Designing a nanobody against the toxin CcdB

Target, toxin CcdB from Enterobacterales: MCFQFDVYRNPSDRTLEYQPYFMIIQHDFYDDLSTRLIVPLSYHNHLRGHSNAATPLVNIEFQTYFLNTANITHVETKKLNNKNYVCNLRSARSSVLAGIDALITNT

Starting nanobody (VHH), numbered sequentially along its chain: EVQLVESGGGLVQTGDSLRLSCAASGSLSSDATMAWFRQAPGKQRELVARVTSDGTAYYADFAKVRFTISRDTAKQTVYLQMSSLRPEDTAVYYCAVEDWRGIYWGQGTQVTVSS

Backbone model:
């Protein structure tokens, strides 16, 4: 079972170099869906353009990453594997939501 | 803001044990991870061990057998018990804490192991 703000290691060898992790942003109320909305976490030094409100920062394993909110996508729930689970960043909820909101509404 | 104070470093002999302590002041979030890093002269800072908010510990290969990390959540304190110390363990040991706001570092405490 997975929860909102759970962070997983990216299992894809093709994108791992650019996106070592992803975060579930889908609210737990919708836990019966076959997919989960996610945001990739990208290396801080790979920001396209300048950092802004839509690319909030988080820290995983003593390294800084940004939420690549422009690349919101989904994964199949059945493909989530507990061996790739890293942590839950619910404590960053306000920052994550502000980043998504900034992208969608410019607020 | 979070501040970290290390203690317990010093000069010891090969084979001795030493316990490092680090107390965090300020409020840590519930996802905080606490860790010990070390930096020997002329080398890069390297992870020794970390302990996540749920109490799970992770160790660098050189530390797995001889070192133990633990934390006291109520005191916001992390410990590193070092045993069977060797001259190559000589380094400045840094306490580190990570949460959603940032990564915080202590000033470091010198550990010197003589032969």

All structures and binding outcomes here are computed predictions, with no laboratory measurement of affinity behind them.

1. Introducing W100Y into the binder is predicted to keep its affinity for the target about the same. W100, in the binder's CDR3 loop, lies against target S91 and A92 and donates a hydrogen bond to the backbone of S91. Tyrosine keeps the packing on both residues but loses the hydrogen bond. The inference is that a flat aromatic ring covering these small residues matters more than that particular bond. A tie is not carried forward, so the starting design remains the running best.

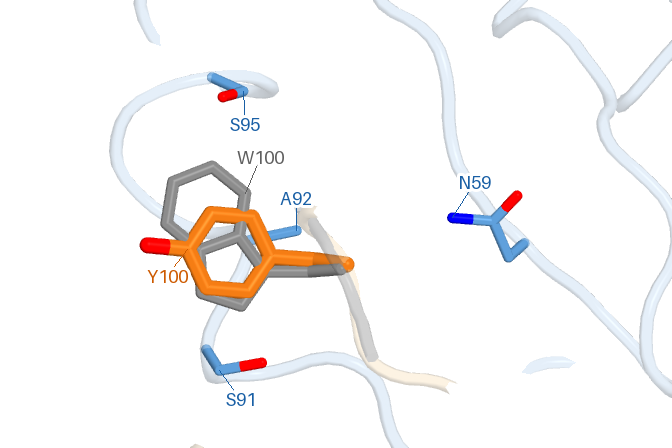
W100Y beside target N59, S91, A92 and S95, with the old side chain in gray, the new one in orange and the target's residues in blue. Dashes in these pictures mark polar contacts in a single prediction; the text counts only contacts that most of the models share.

2. Set against the running best, S29A comes out equivalent in predicted binding. Binder S29, in CDR1, only grazes target S91, and alanine makes no lasting contact with the target. The serine hydroxyl seems to contribute little at this edge of the interface, and the mutation is not kept.

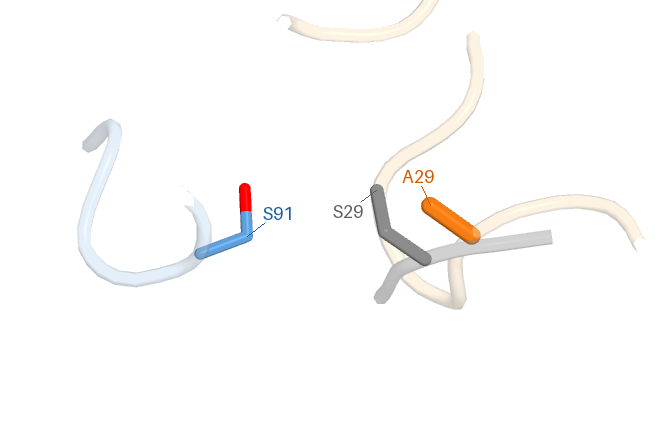
S29A in the binder, with target S91.

3. W100E appears detrimental to predicted binding. The tryptophan's packing and hydrogen bond at target S91 and A92 give way to a complex that cannot be modelled with confidence, so there are no new contacts to read. Glutamate has no ring to lay over this uncharged patch, and its carboxylate is costly to remove from water. Either could explain why it fails where tyrosine is tolerated. W100 stays.

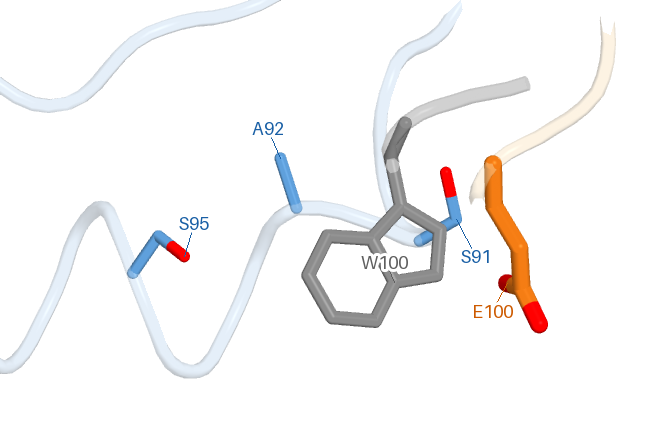
W100E in the binder, with target S91, A92 and S95.

4. R50I in the binder greatly weakens predicted binding to the target. R50, in CDR2, rests against target E61 and forms a salt bridge with it, while also lying near the like charge of target R9. With isoleucine, no reliable binding arrangement emerges. Removing the positive charge should relieve any repulsion from R9, but it also removes the partner of E61, and the salt bridge seems to be worth much more. R50 is retained.

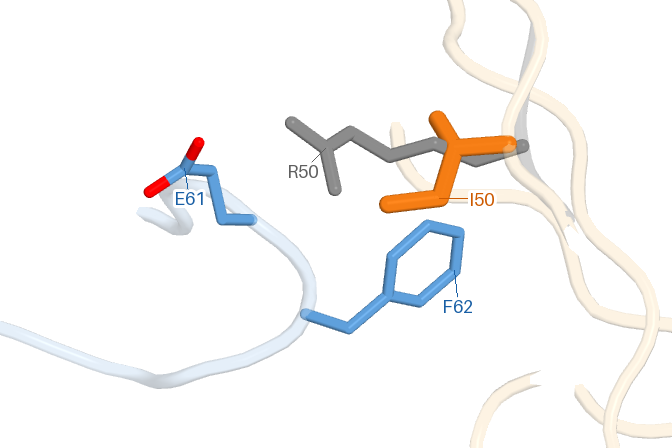
R50I, with the variant laid onto the earlier design's pose, beside target E61 and F62.

5. With D31F in place, the binder is predicted to underperform the running best. Binder D31, in CDR1, touches target S91 and hydrogen-bonds to it. The phenylalanine variant has no dependable placement on the target. A phenyl ring cannot take over the carboxylate's hydrogen bond and needs more room, so this spot probably prefers a polar partner. The mutation is dropped.

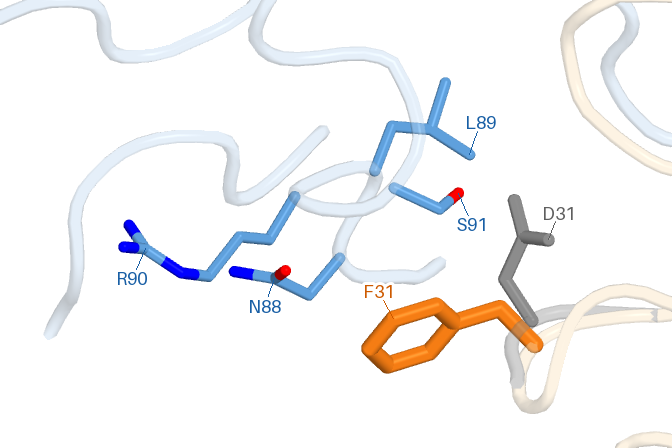
D31F, overlaid on the earlier design's pose, beside target N88, L89, R90 and S91.

6. The predicted affinity class for I103L is compromised. Binder I103, in CDR3, fits against target N59, F62 and Q63, whereas the leucine variant leaves the model unsure of the complex. The two side chains have the same size and similar hydrophobicity, but isoleucine branches at the beta carbon and leucine one carbon further out. That suggests that shape matters here as well as hydrophobicity. I103 stays.

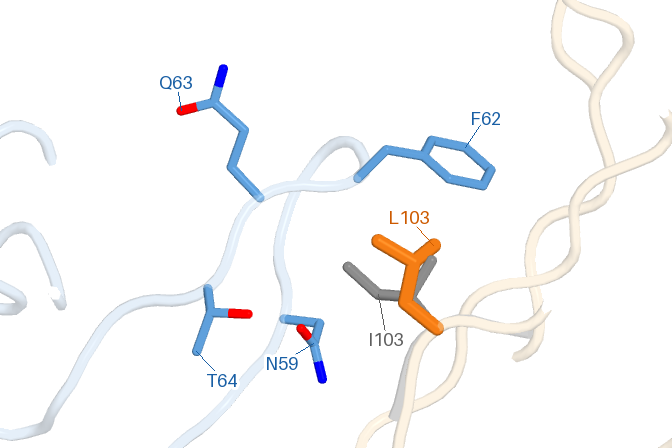
I103L in the binder, with target N59, F62, Q63 and T64.

7. Introducing W100D into the binder is expected to lower its affinity for the target. As with glutamate, no trustworthy complex replaces the one in which tryptophan covers target S91 and A92. Both acids now fare worse while tyrosine holds level, which supports the reading that position 100 needs a broad, uncharged surface. The starting design is still the running best.

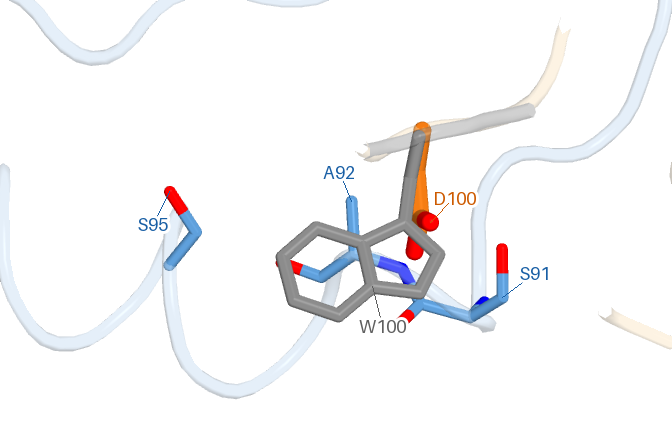
W100D, superposed on the earlier design's pose, beside target S91, A92 and S95.

8. Compared with the running best, R50V is far worse in predicted binding. Valine cannot reproduce the arginine's salt bridge to target E61, and the model again fails to settle on how the proteins meet. Two short hydrophobic replacements have the same large cost. Both give up reach as well as charge, so these rounds cannot separate the two properties, but arginine supplies both and is kept.

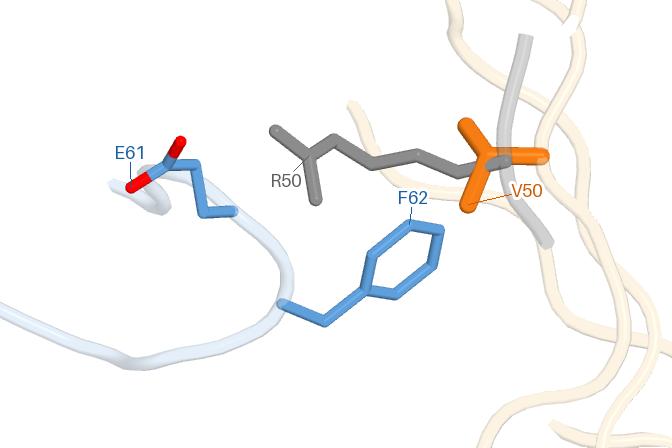
R50V in the binder, with target E61 and F62.

9. I103V appears harmful to predicted binding. Valine preserves the beta branch of isoleucine and is just one carbon smaller, yet the variant cannot be placed reliably. The likely reading is that the full length of isoleucine is needed to fill the space against target N59, F62 and Q63. The mutation is discarded.

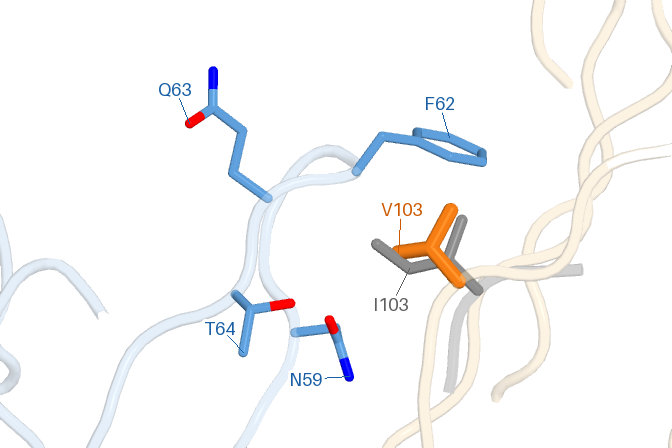
I103V in the binder, with target N59, F62, Q63 and T64.

10. I103F in the binder sharply weakens predicted binding. An aromatic ring might seem a natural neighbor for target F62, but the modelled complex becomes uncertain, perhaps because the ring is too bulky for the space isoleucine occupies. A differently branched, a smaller and a larger hydrophobic residue have all lost ground. This pattern points to a close steric fit, and I103 remains.

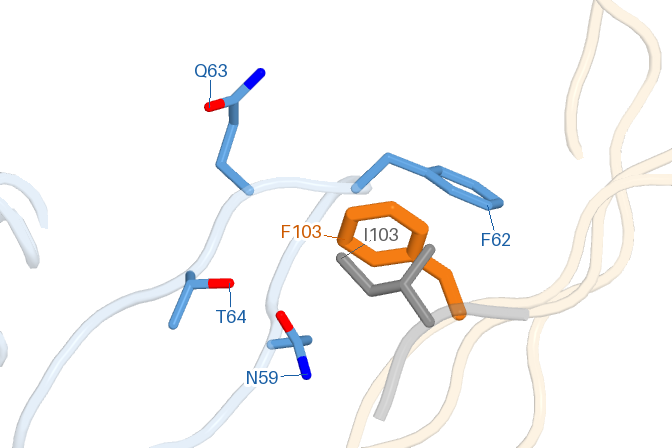
I103F in the binder, with target N59, F62, Q63 and T64.

11. With A32S in place, the binder matches the running best in predicted binding. Neither alanine nor serine at this CDR1 position makes a persistent contact with the target, so the added hydroxyl apparently has nothing to offer. Belonging to a binding loop does not by itself put a residue in the interface. The mutation is not adopted.

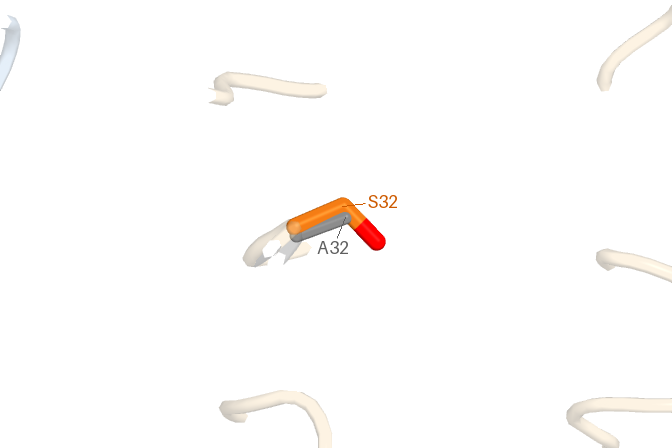
A32S in the binder, with no target residue close enough to be drawn.

12. The predicted affinity class for G102L is essentially unaltered. Glycine at this CDR3 position only brushes target N59, and leucine does no more. Nearby, binder W100 and R101 gain hydrogen bonds from their backbones to N59, which suggests a small adjustment of the loop. These bonds bring no net gain, a reminder that extra contacts need not mean a better design. G102 is kept.

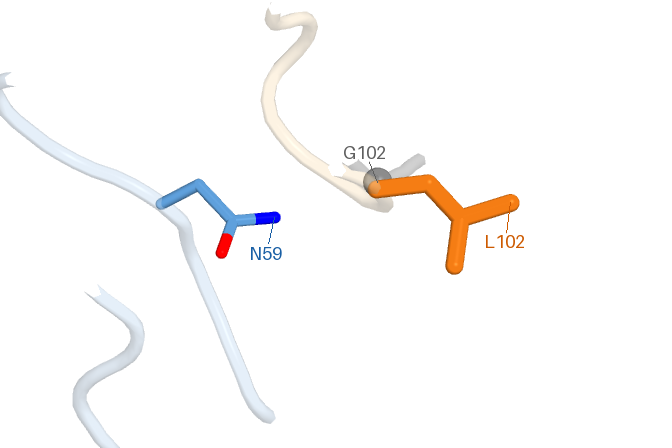
G102L in the binder, with target N59.

13. Introducing E98N into the binder is predicted to raise its affinity for the target greatly. Binder E98, in CDR3, lies along target N59, I60, E61 and F62 and hydrogen-bonds to the backbone of E61 and F62. The shorter asparagine packs on N59, I60 and F62, bonds to the backbone of N59 and F62, and no longer touches E61. Elsewhere, binder S30 gains a hydrogen bond to target S91, and binder W100 gains a backbone-to-backbone bond with N59, while the bond from the backbone of binder D99 to N59 is lost. A plausible explanation is that a neutral amide, which both donates and accepts hydrogen bonds, suits this stretch of backbone better than a carboxylate, which only accepts them. The mutation also removes a negative charge from beside target E61. The E98N variant becomes the running best.

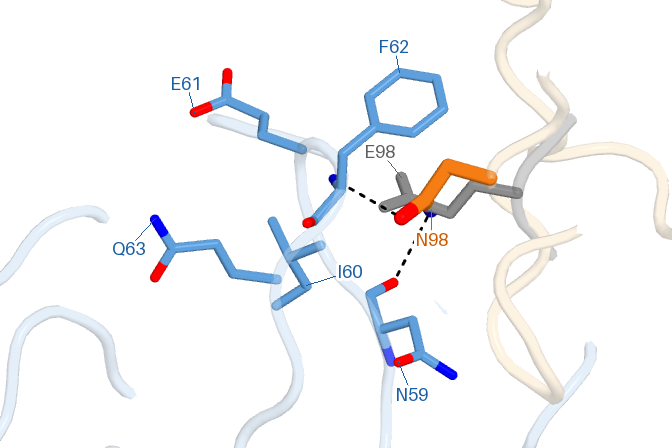
E98N in the binder, with target N59, I60, E61, F62 and Q63.

14. Relative to the new running best, T33L gives better predicted binding. Binder T33, in CDR1, contacts target F62 alone, while leucine keeps that contact and also reaches E61. The longer, nonpolar side chain probably buries more of the F62 ring and the hydrocarbon part of E61, adding to the hydrophobic surroundings that binder A35, F37, A96 and I103 give F62. The mutation is carried forward, making the running best T33L/E98N.

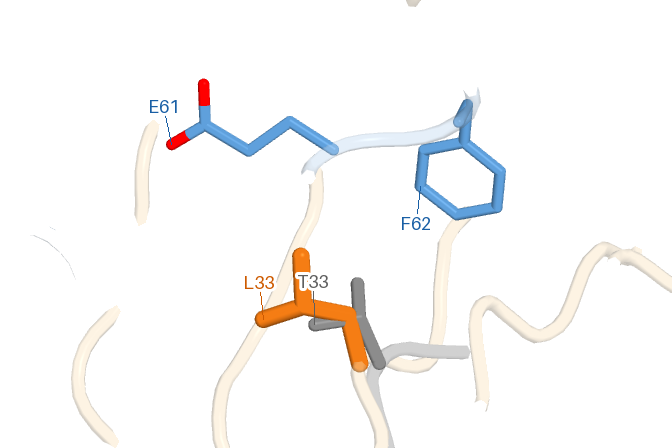
T33L in the binder, with target E61 and F62.

15. G102Q appears unfavorable for predicted binding. Glutamine, like the glycine it replaces, makes only glancing contact with target N59, so the contacts do not explain the loss. Leucine was tolerated here, though in an earlier background, which argues against a simple rule that the position must stay small. The running best keeps G102.

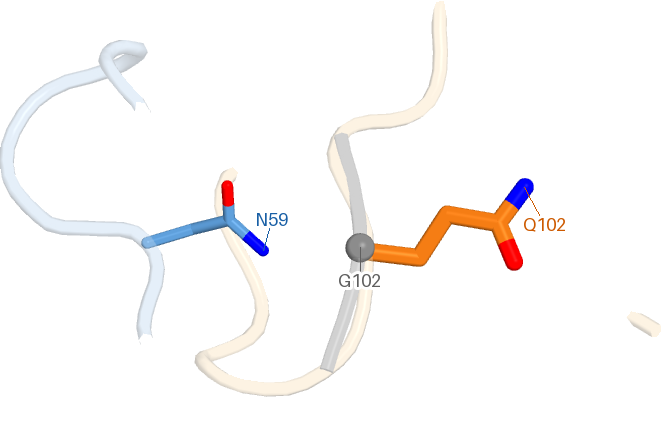
G102Q in the binder, with target N59.

16. N98Y in the binder severely weakens predicted binding to the target. Asparagine sits close against target N59, I60 and F62, with hydrogen bonds to the backbone of N59 and F62, and the tyrosine variant yields no convincing complex. A large ring probably cannot fit there, nor can its distant hydroxyl stand in for the compact amide. N98 stays.

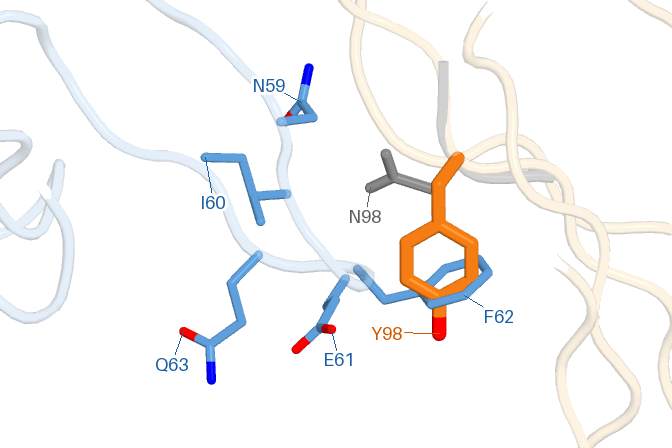
N98Y, laid onto the earlier design's pose, beside target N59, I60, E61, F62 and Q63.

17. With D31E in place, the binder is predicted to outperform the running best. In the current design, binder D31 packs against target L89 and hydrogen-bonds to S91, and glutamate makes the same contacts, so they alone do not account for the gain. The extra methylene may let the carboxylate reach S91 with better geometry. Together with the loss seen for phenylalanine, this suggests a preference for a flexible hydrogen-bond acceptor. The running best is now D31E/T33L/E98N.

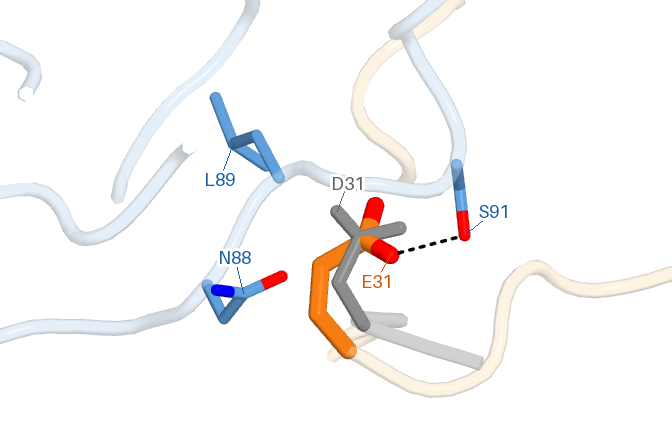
D31E in the binder, with target N88, L89 and S91.

18. The predicted affinity class for N98E is heavily compromised. This mutation restores the original glutamate in a binder that now carries E31 and L33. In place of asparagine's bonds to the backbone of target N59 and F62, there is no well-defined complex. The reversal agrees with round 13 and shows that the other two mutations do not make up for losing the amide, possibly because a longer, negative side chain is again placed near target E61. N98 is retained.

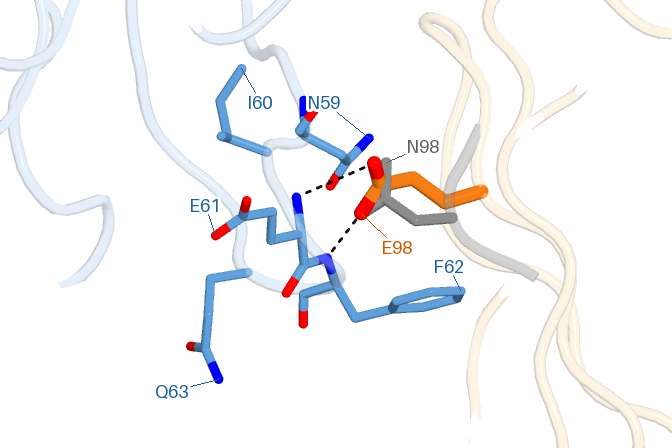
N98E in the binder, with target N59, I60, E61, F62 and Q63.

The best design overall is D31E/T33L/E98N. Its predicted binding is far better than that of the starting nanobody, and its interface is modelled with confidence.

Final sequence: EVQLVESGGGLVQTGDSLRLSCAASGSLSSEALMAWFRQAPGKQRELVARVTSDGTAYYADFAKVRFTISRDTAKQTVYLQMSSLRPEDTAVYYCAVNDWRGIYWGQGTQVTVSS

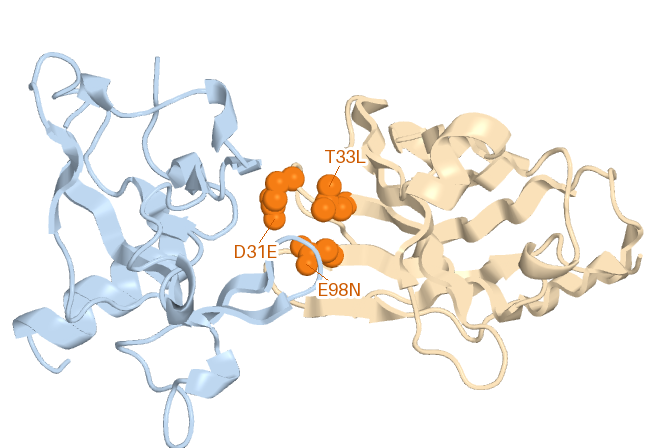
The whole final complex, with the target in pale blue, the binder in pale orange and the side chains that differ from the start as orange spheres.

The predictions favor a binder built around the target's N59 to Q63 segment. Target F62 is surrounded by binder L33, A35, F37, A96 and I103, although positions 35, 37 and 96 were never varied. Leucine is preferred to threonine at 33, and isoleucine to leucine, valine and especially phenylalanine at 103. The largest predicted gain comes from a small neutral amide, binder N98, bonding to the backbone of target N59 and F62. Target E61 is best met by the long, positive side chain of binder R50, despite the nearby target R9.

At the second patch, around target L89, S91, A92 and S95, the predictions favor glutamate at binder position 31 to hydrogen-bond with S91, and an aromatic residue, tryptophan or tyrosine, at 100. The mutations tried at binder positions 29, 32 and 102 offer no gain. They argue against glutamate or tyrosine at 98, short hydrophobic residues at 50, acids at 100, phenylalanine at 31, glutamine at 102, and even conservative hydrophobic swaps at 103.